# A nanobody against the helical surface of SSU05_1260

The target is SSU05_1260, a small UPF0342 family protein from Streptococcus suis. The site considered here is mostly helical, with a short stretch of loop.

Target sequence: MSTNIYDIANELERAIRNLPEYKAVEAVKVSVEGNSEAKEILESYISFQKEIQSKLQAGEIPTEADQKKMLDFNKKVQGNPLLTEYFSKQQQLGTYVADLERIIFKPLNELL

The starting binder is a 121-residue nanobody (VHH): QVQLVESGGGLVQPGGSLRLSCAASGRFFFSDAINWVRQPPGKGLEWVSGIGAFGLFQTYADSVEGRFTIIRDNDKKMVYLQMTSLKTEDTAVYYCAKGLDLKTTSGLDYEGQGTQVTVSS

Co-folded model of the target and the binder:
């Protein structure tokens, strides 16, 4: 049977959206967006992470102030049940996606 | 199959800094959790730090929190461990490993030779 590879890709996309892991992230994301404290902490944390990543990629060493900010954010995240759940569900989804990625790219890796 | 290669170790005085690198091959890197573990002289493996899928979650052993920073560079397929305020107790061979659960050395998949970090006066 001849199958259009793009139809298969679209079926996979729909299947991913139906994963319990995907739905779990969706649900927690809605809860975080509806909680101003959690939302503000998450937005600030992501912004700070991008800042630190840029410094390290440019070869800079984190300052003592950067290190203190990281500790402060870790405490804020760990103290917020919605954020700890959000990161946990994101990790579970990411693991599943990593397995799918390996399957999809296996033929390409075999040609290298 | 993914190979993880560690580099960046060396000899440093107490209070110094080093950046360890973990280079990954293959396509899974953005989605896998990566861990650093270390083996001090004459001792077993000790979990140091982990970074989750997409770089959204970082964890650290109590002994290194605030001094070490784990970060991933998806474009270069690299994970780094930026170490600062190094102590003699940090002397060990450091390995990066594709991780299962964080804060454990059980079930970690590492095949690299590691990179030696020596902190000495």
């Amino acid at each position: 049977m001849s199958t259009n590879i793009y139809d298969i890709a679209n079926e996979l996309e729909r299947a991913i959206r139906n994963l319990p892991e995907y739905k779990a992230v969706e649900a927690v994301k809605v809860s975080v967006e509806g909680n101003s404290e959690a939302k503000e902490i998450l937005e600030s944390y992501i912004s700070f992470q991008k800042e630190i990543q840029s410094k390290l990629q440019a070869g800079e060493i984190p300052t003592e102030a950067d290190q203190k900010k990281m500790l402060d954010f870790n405490k804020k995240v760990q103290g917020n049940p919605l954020l700890t759940e959000y990161f946990s569900k994101q990790q579970q989804l990411g693991t599943y996606v990593a397995d799918l990625e390996r399957i999809i790219f296996k033929p390409l890796n075999e040609l290298l | 199959q993914v190979q993880l290669v560690e580099s960046g170790g060396g000899l440093v005085q107490p209070g110094g800094s080093l950046r360890l690198s973990c280079a990954a091959s293959g396509r899974f890197f953005f989605s896998d959790a990566i861990n650093w573990v270390r083996q001090p002289p004459g001792k077993g493996l000790e979990w140091v730090s982990g970074i989750g899928a997409f770089g959204l979650f970082q964890t650290y052993a109590d002994s290194v929190e605030g001094r070490f920073t784990i970060i991933r560079d998806n474009d270069k397929k690299m994970v780094y461990l930026q170490m600062t305020s190094l102590k003699t107790e940090d002397t060990a061979v450091y390995y990066c490993a594709k991780g299962l659960d964080l804060k454990t050395t059980s079930g970690l998949d590492y095949e690299g030779q590691g990179t030696q970090v020596t902190v000495s006066s």

Numbering runs sequentially along each chain and follows no antibody scheme. All structures are computed, and the effect of each replacement is inferred from those predictions rather than measured. Each design is compared with the reference, meaning the best sequence so far.

## The three binding loops

The predicted outcome of p.Phe28Pro/p.Ala53Phe/p.Thr105Ile is no real change in binding. The replacements fall in the binder's CDR1, CDR2 and CDR3 loops, respectively. Neither this design nor the starting nanobody is placed reliably on the target, so there are no contacts to interpret, and the start remains the reference.

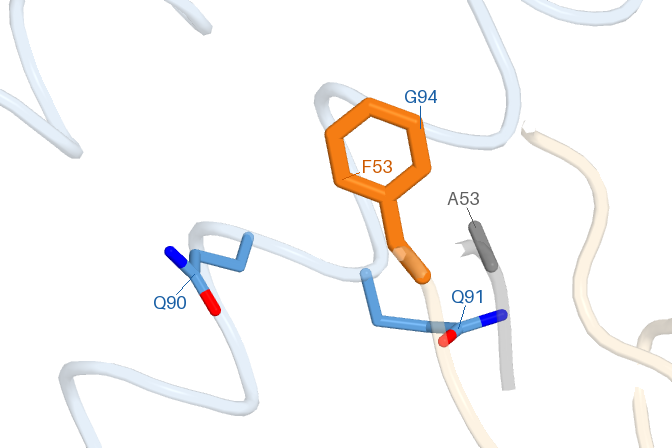
Binder replacement p.Ala53Phe, with the old side chain in gray, the new one in orange, and target Gln90, Gln91 and Gly94 in blue. These views use one predicted model apiece and draw its polar contacts as dashes; the text follows the consensus of the predictions, so the two can differ.

For p.Phe54Asn/p.Phe57Leu/p.Ser106Asp, the computed affinity declines. CDR2 gives up two aromatic rings and CDR3 gains a negative charge. Losing hydrophobic surface could be the cost, but with the binding geometry still uncertain, that is a guess.

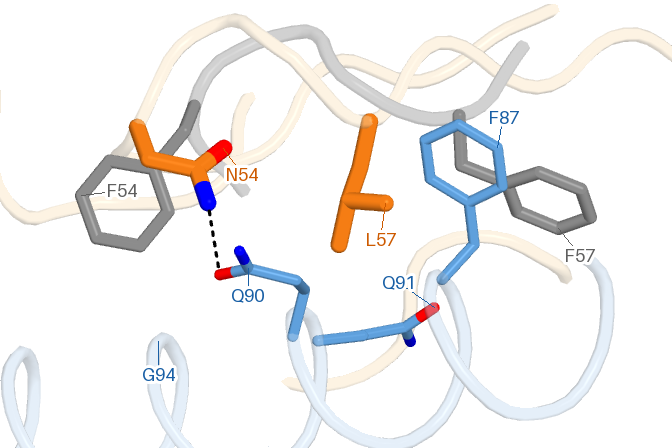
Binder replacements p.Phe57Leu and p.Phe54Asn, with target Phe87, Gln90, Gln91 and Gly94.

For p.Asp32Tyr/p.Gln58Thr, predicted binding is slightly higher, and the complex now has an interpretable geometry. In CDR1, Tyr32 rests against target Ala98, whose methyl group should suit a ring better than a carboxylate. In CDR2, Thr58 hydrogen-bonds to target Tyr45 and Asn74, and its backbone also bonds to Tyr45. Either replacement could be responsible, and both enter the reference.

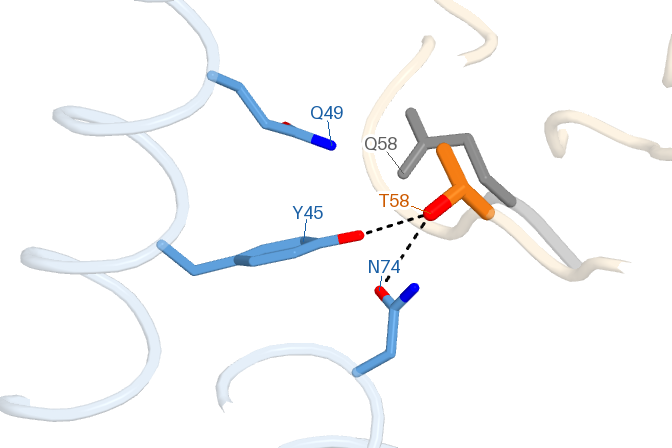
Binder replacement p.Gln58Thr, with target Tyr45, Gln49 and Asn74.

With p.Phe28Pro/p.Ser31Gly/p.Leu100Lys applied, modelled binding is greatly enhanced. Binder Phe28 lies against target Val97, Glu101 and Phe105, whereas the compact Pro28 meets Ala98, Glu101 and Arg102. Binder Ser31 touches target Gly94 and Val97, whereas Gly31 makes main-chain hydrogen bonds to Gln91 and the backbone of Thr95. Removing that side chain plausibly lets CDR1 approach the helix closely.

In CDR3, Leu100 has a backbone bond to target Gln91 and leans on Thr95, while Lys100 only grazes them. No single replacement can take the credit, and all three are carried forward.

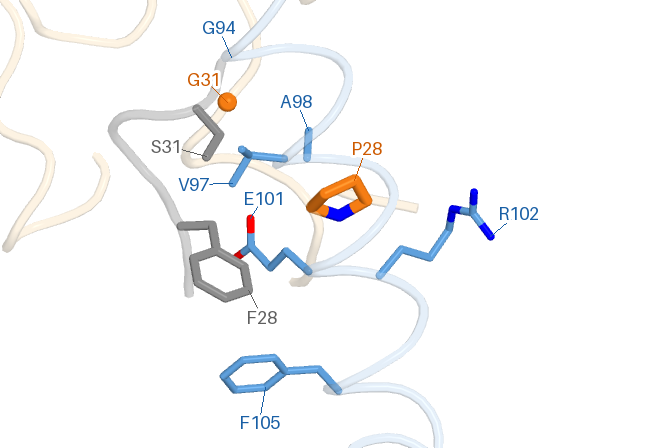
Binder replacements p.Ser31Gly and p.Phe28Pro, with target Gly94, Val97, Ala98, Glu101, Arg102 and Phe105.

## CDR2 around target Tyr45 and Gln49

The p.Leu56Trp/p.Lys103Glu design is predicted to bind about as strongly as the reference. Binder Trp56 keeps the leucine's contact with target Ile46 and its backbone bond to Gln49, adding packing against Gln49 and Lys50 and a backbone bond to Tyr45. Binder position 103 goes from brushing target Gln78 to having no stable partner. Meanwhile, binder Gly31 loses its bond to target Thr95, which may offset the additions. Neither replacement is kept.

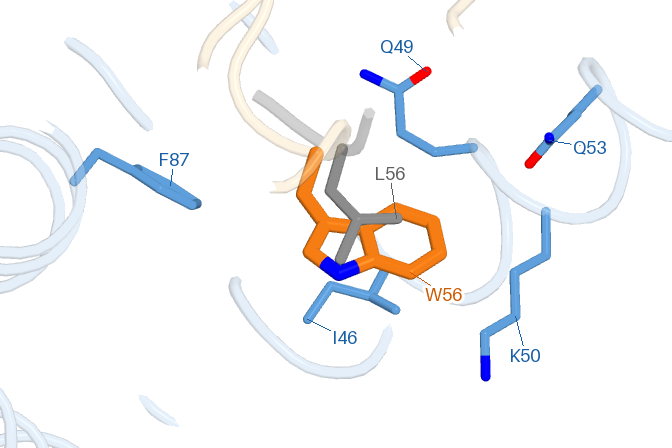
Binder replacement p.Leu56Trp, with target Ile46, Gln49, Lys50, Gln53 and Phe87.

The computed outcome of p.Arg27Met/p.Ala33Ser/p.Thr58Asn is a loss of binding. Binder Met27 still reaches target Phe105 but cannot reproduce the arginine's salt bridge to Glu101. Binder Ser33 sits more loosely on target Gln91 than alanine does, and Asn58 keeps the threonine's bond to target Gln49 but loses the backbone bond to Tyr45. The backbones of binder Gly31 and Ala53 also release target Gln91. Any of these losses could matter, and the reference stands.

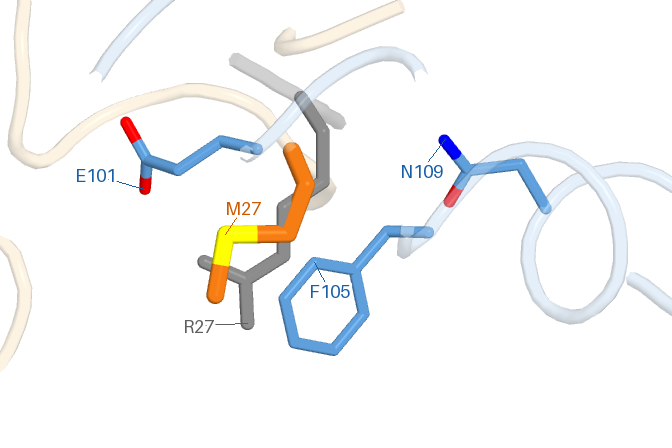
Binder replacement p.Arg27Met, with target Glu101, Phe105 and Asn109.

For p.Phe54Ser/p.Thr58Gln, the predicted affinity falls. Binder Phe54 lies against target Gln90, while the small Ser54 touches Phe87 instead. Binder Gln58 bonds to target Tyr45, Asn74 and Gln78, but lacks the threonine's bond to Gln49, and the backbone of binder Leu56 lets go of Gln49 too. CDR2 appears to settle differently without the ring and the short threonine, and the design is set aside.

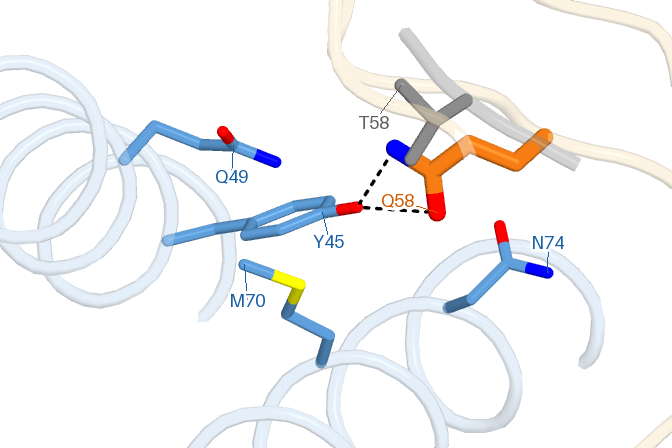
Binder replacement p.Thr58Gln, with target Tyr45, Gln49, Met70 and Asn74.

For p.Leu56Ile, modelled binding is higher. The binder's leucine side chain contacts target Ile46, whereas isoleucine nestles among Tyr45, Ile46, Gln49, Lys50 and Phe87, with the backbone bond to Gln49 preserved. The two residues are isomers, so the gain probably comes from shape: branching close to the backbone seems to fit this recess. Here the effect belongs to one replacement, and Ile56 joins the reference.

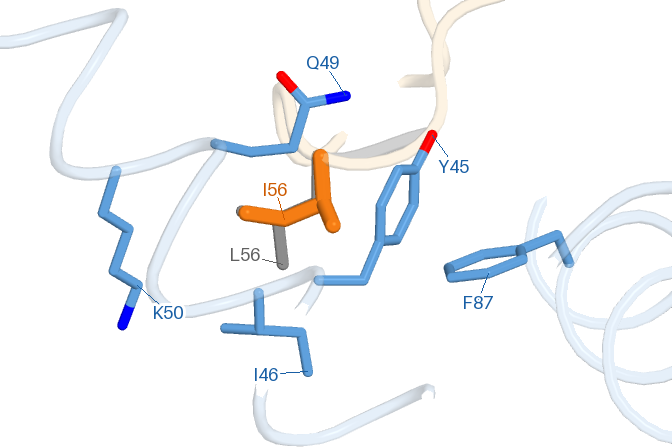
Binder replacement p.Leu56Ile, with target Tyr45, Ile46, Gln49, Lys50 and Phe87.

## The helical face from target Gln90 to Phe105

With p.Gly31Leu/p.Ala53Tyr/p.Lys100Leu applied, predicted binding is sharply reduced. Binder Leu31 contacts target Ala98 and Glu101 but forfeits the glycine's backbone bonds to Gln91 and Thr95. Binder Tyr53 retains the backbone bond to target Gln91 and adds bulk against Gln91 and Gly94, while position 100 touches target Thr95 with either side chain. The salt bridge from binder Arg27 also disappears. Larger residues at 31 and 53 may push the loops out of register with the helix, and none of the replacements is kept.

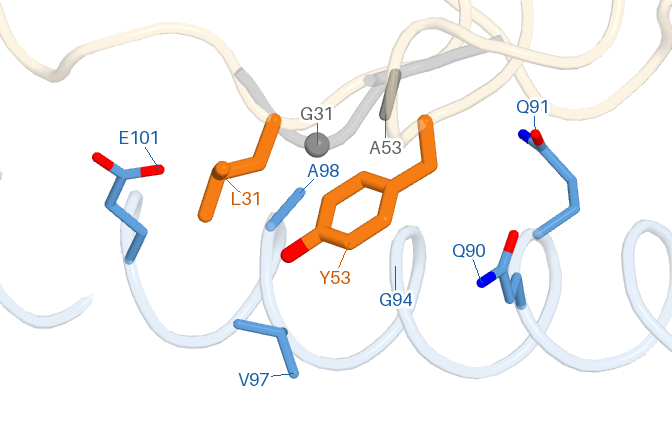
Binder replacements p.Gly31Leu and p.Ala53Tyr, with target Gln90, Gln91, Gly94, Val97, Ala98 and Glu101.

The p.Arg27Tyr/p.Pro28Ile/p.Lys103Leu design is expected to bind less strongly. Binder Tyr27 lies against target Phe105 and Asn109 and bonds to the Phe105 backbone, but gives up the salt bridge to Glu101. Binder Ile28 has the same partners as proline, and position 103 stays peripheral, skimming target Thr84 and Ser88. The missing charge pair is a plausible cause, although the loss of proline's rigidity may contribute. The reference is unchanged.

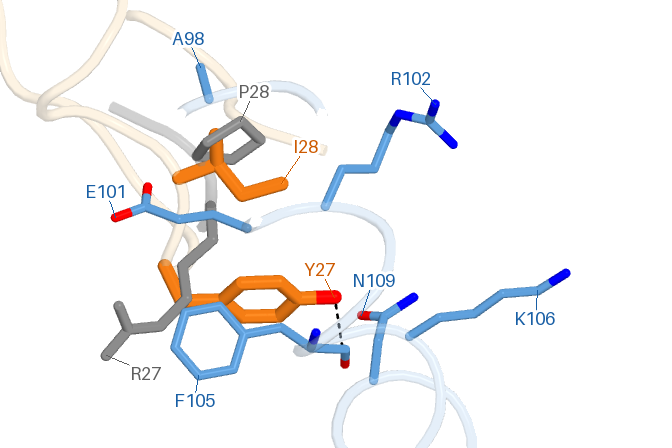
Binder replacements p.Pro28Ile and p.Arg27Tyr, with target Ala98, Glu101, Arg102, Phe105 and Asn109.

The predicted outcome of p.Phe54His is a large loss of binding. Where the binder's phenylalanine rests on target Gln90, histidine forms a hydrogen bond to it. The effects extend to CDR1, where Arg27 and Pro28 lose their interactions with target Glu101, and Tyr32 leaves target Ala98. This lone replacement suggests that a nonpolar ring helps seat the whole nanobody, even though its immediate partner is polar. Phe54 stays.

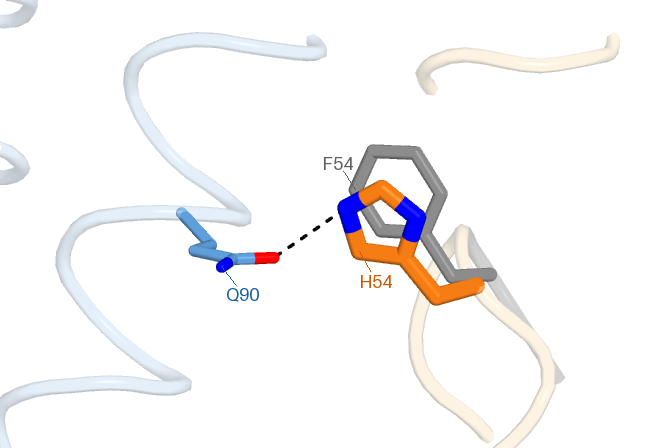
Binder replacement p.Phe54His, with target Gln90.

## CDR1 and the patch at target Val77 and Phe87

For p.Pro28Tyr/p.Phe57Tyr/p.Thr58Gln, the computed affinity drops steeply. Binder Tyr28 leaves the proline's partners, target Ala98 and Arg102, and reaches along to Phe105, Lys106 and Asn109. Binder Tyr57 keeps target Phe87 but loses Val77, and Gln58 keeps the bond to target Gln49 but not the backbone bond to Tyr45. The binder's Arg27 salt bridge and its Gly31 bond to target Gln91 also break. CDR1 looks displaced, though the three effects cannot be separated, and the design is dropped.

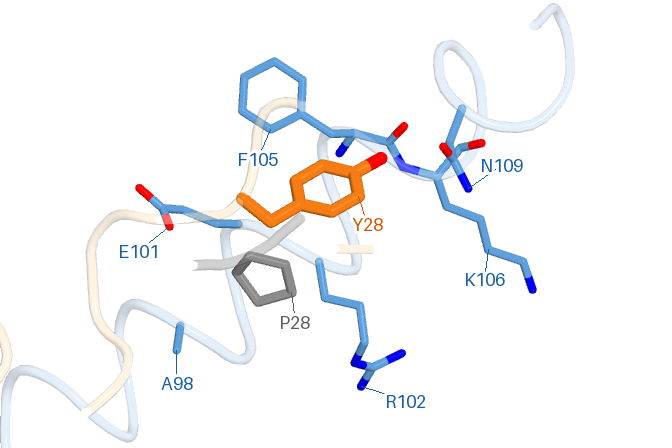
Binder replacement p.Pro28Tyr, with target Ala98, Glu101, Arg102, Phe105, Lys106 and Asn109.

For p.Tyr32Asp/p.Phe57Asn, predicted binding is much lower. Binder Asp32 hardly reaches target Gln91 or Ala98, where tyrosine sits against the latter, and binder Asn57 retains target Phe87 but not Val77. Binder Arg27 also loses its salt bridge and its contact with target Phe105. Small polar residues presumably cover these nonpolar patches poorly, and the reference keeps both rings.

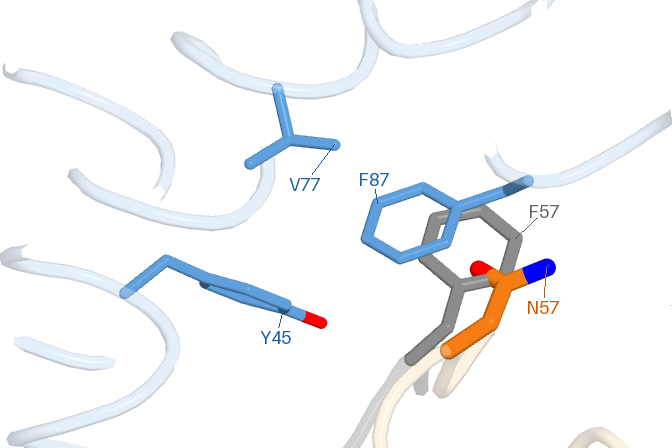
Binder replacement p.Phe57Asn, with target Tyr45, Val77 and Phe87.

With p.Phe57Tyr/p.Asp101Glu applied, modelled binding is enhanced. Binder Tyr57 contacts target Val77 and Phe87 just as phenylalanine does, and binder position 101, in CDR3, has no stable target partner before or after. Binder Ile56 gains a backbone bond to target Tyr45, but otherwise the contacts do little to explain the gain. Both replacements are kept. Since Tyr57 is compatible with a gain here, the earlier drop that included it more likely reflects Tyr28, Gln58 or the combination.

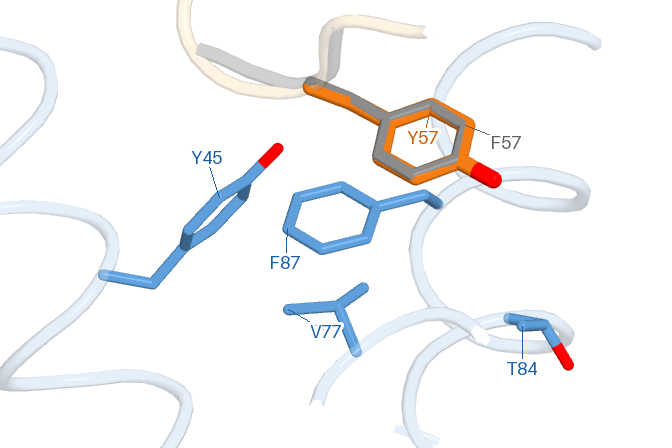
Binder replacement p.Phe57Tyr, with target Tyr45, Val77, Thr84 and Phe87.

## The interface as a whole

The best design carries p.Phe28Pro/p.Ser31Gly/p.Asp32Tyr/p.Leu56Ile/p.Phe57Tyr/p.Gln58Thr/p.Leu100Lys/p.Asp101Glu. It has a confidently modelled interface and is predicted to bind far better than the start.

Its sequence: QVQLVESGGGLVQPGGSLRLSCAASGRPFFGYAINWVRQPPGKGLEWVSGIGAFGIYTTYADSVEGRFTIIRDNDKKMVYLQMTSLKTEDTAVYYCAKGKELKTTSGLDYEGQGTQVTVSS

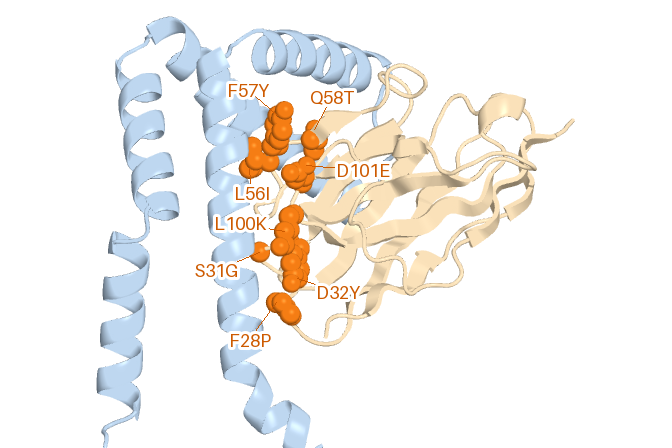
The final complex, with the target in pale blue, the binder in pale orange, and side chains that differ from the start as orange spheres.

The predictions favor a CDR1 that lies close to the target helix. Arg27 pairs with target Glu101, compact Pro28 meets target Ala98 and Arg102, Gly31 offers its backbone to target Gln91 and Thr95, and Tyr32 covers target Ala98. Small alanines at binder positions 33 and 53 sit by target Gln91. These preferences all come from grouped replacements.

In CDR2, the predictions favor nonpolar Phe54 against target Gln90 and beta-branched Ile56 between target Tyr45, Ile46 and Phe87, the two preferences tested in isolation. They also support an aromatic ring at 57 over target Val77 and Phe87, and a short, hydrogen-bonding Thr58 beside target Tyr45 and Gln49. CDR3 makes little contact. Framework residues, including Arg19, Thr69, Ile71 and Gln82, engage the target from Gln53 to Pro62, but their importance is untested.

The changes to avoid, on these predictions, are bulk at binder positions 28, 31 and 53, loss of the positive charge at 27, smaller polar residues in place of the rings at 32, 54 and 57, and amide side chains at 58.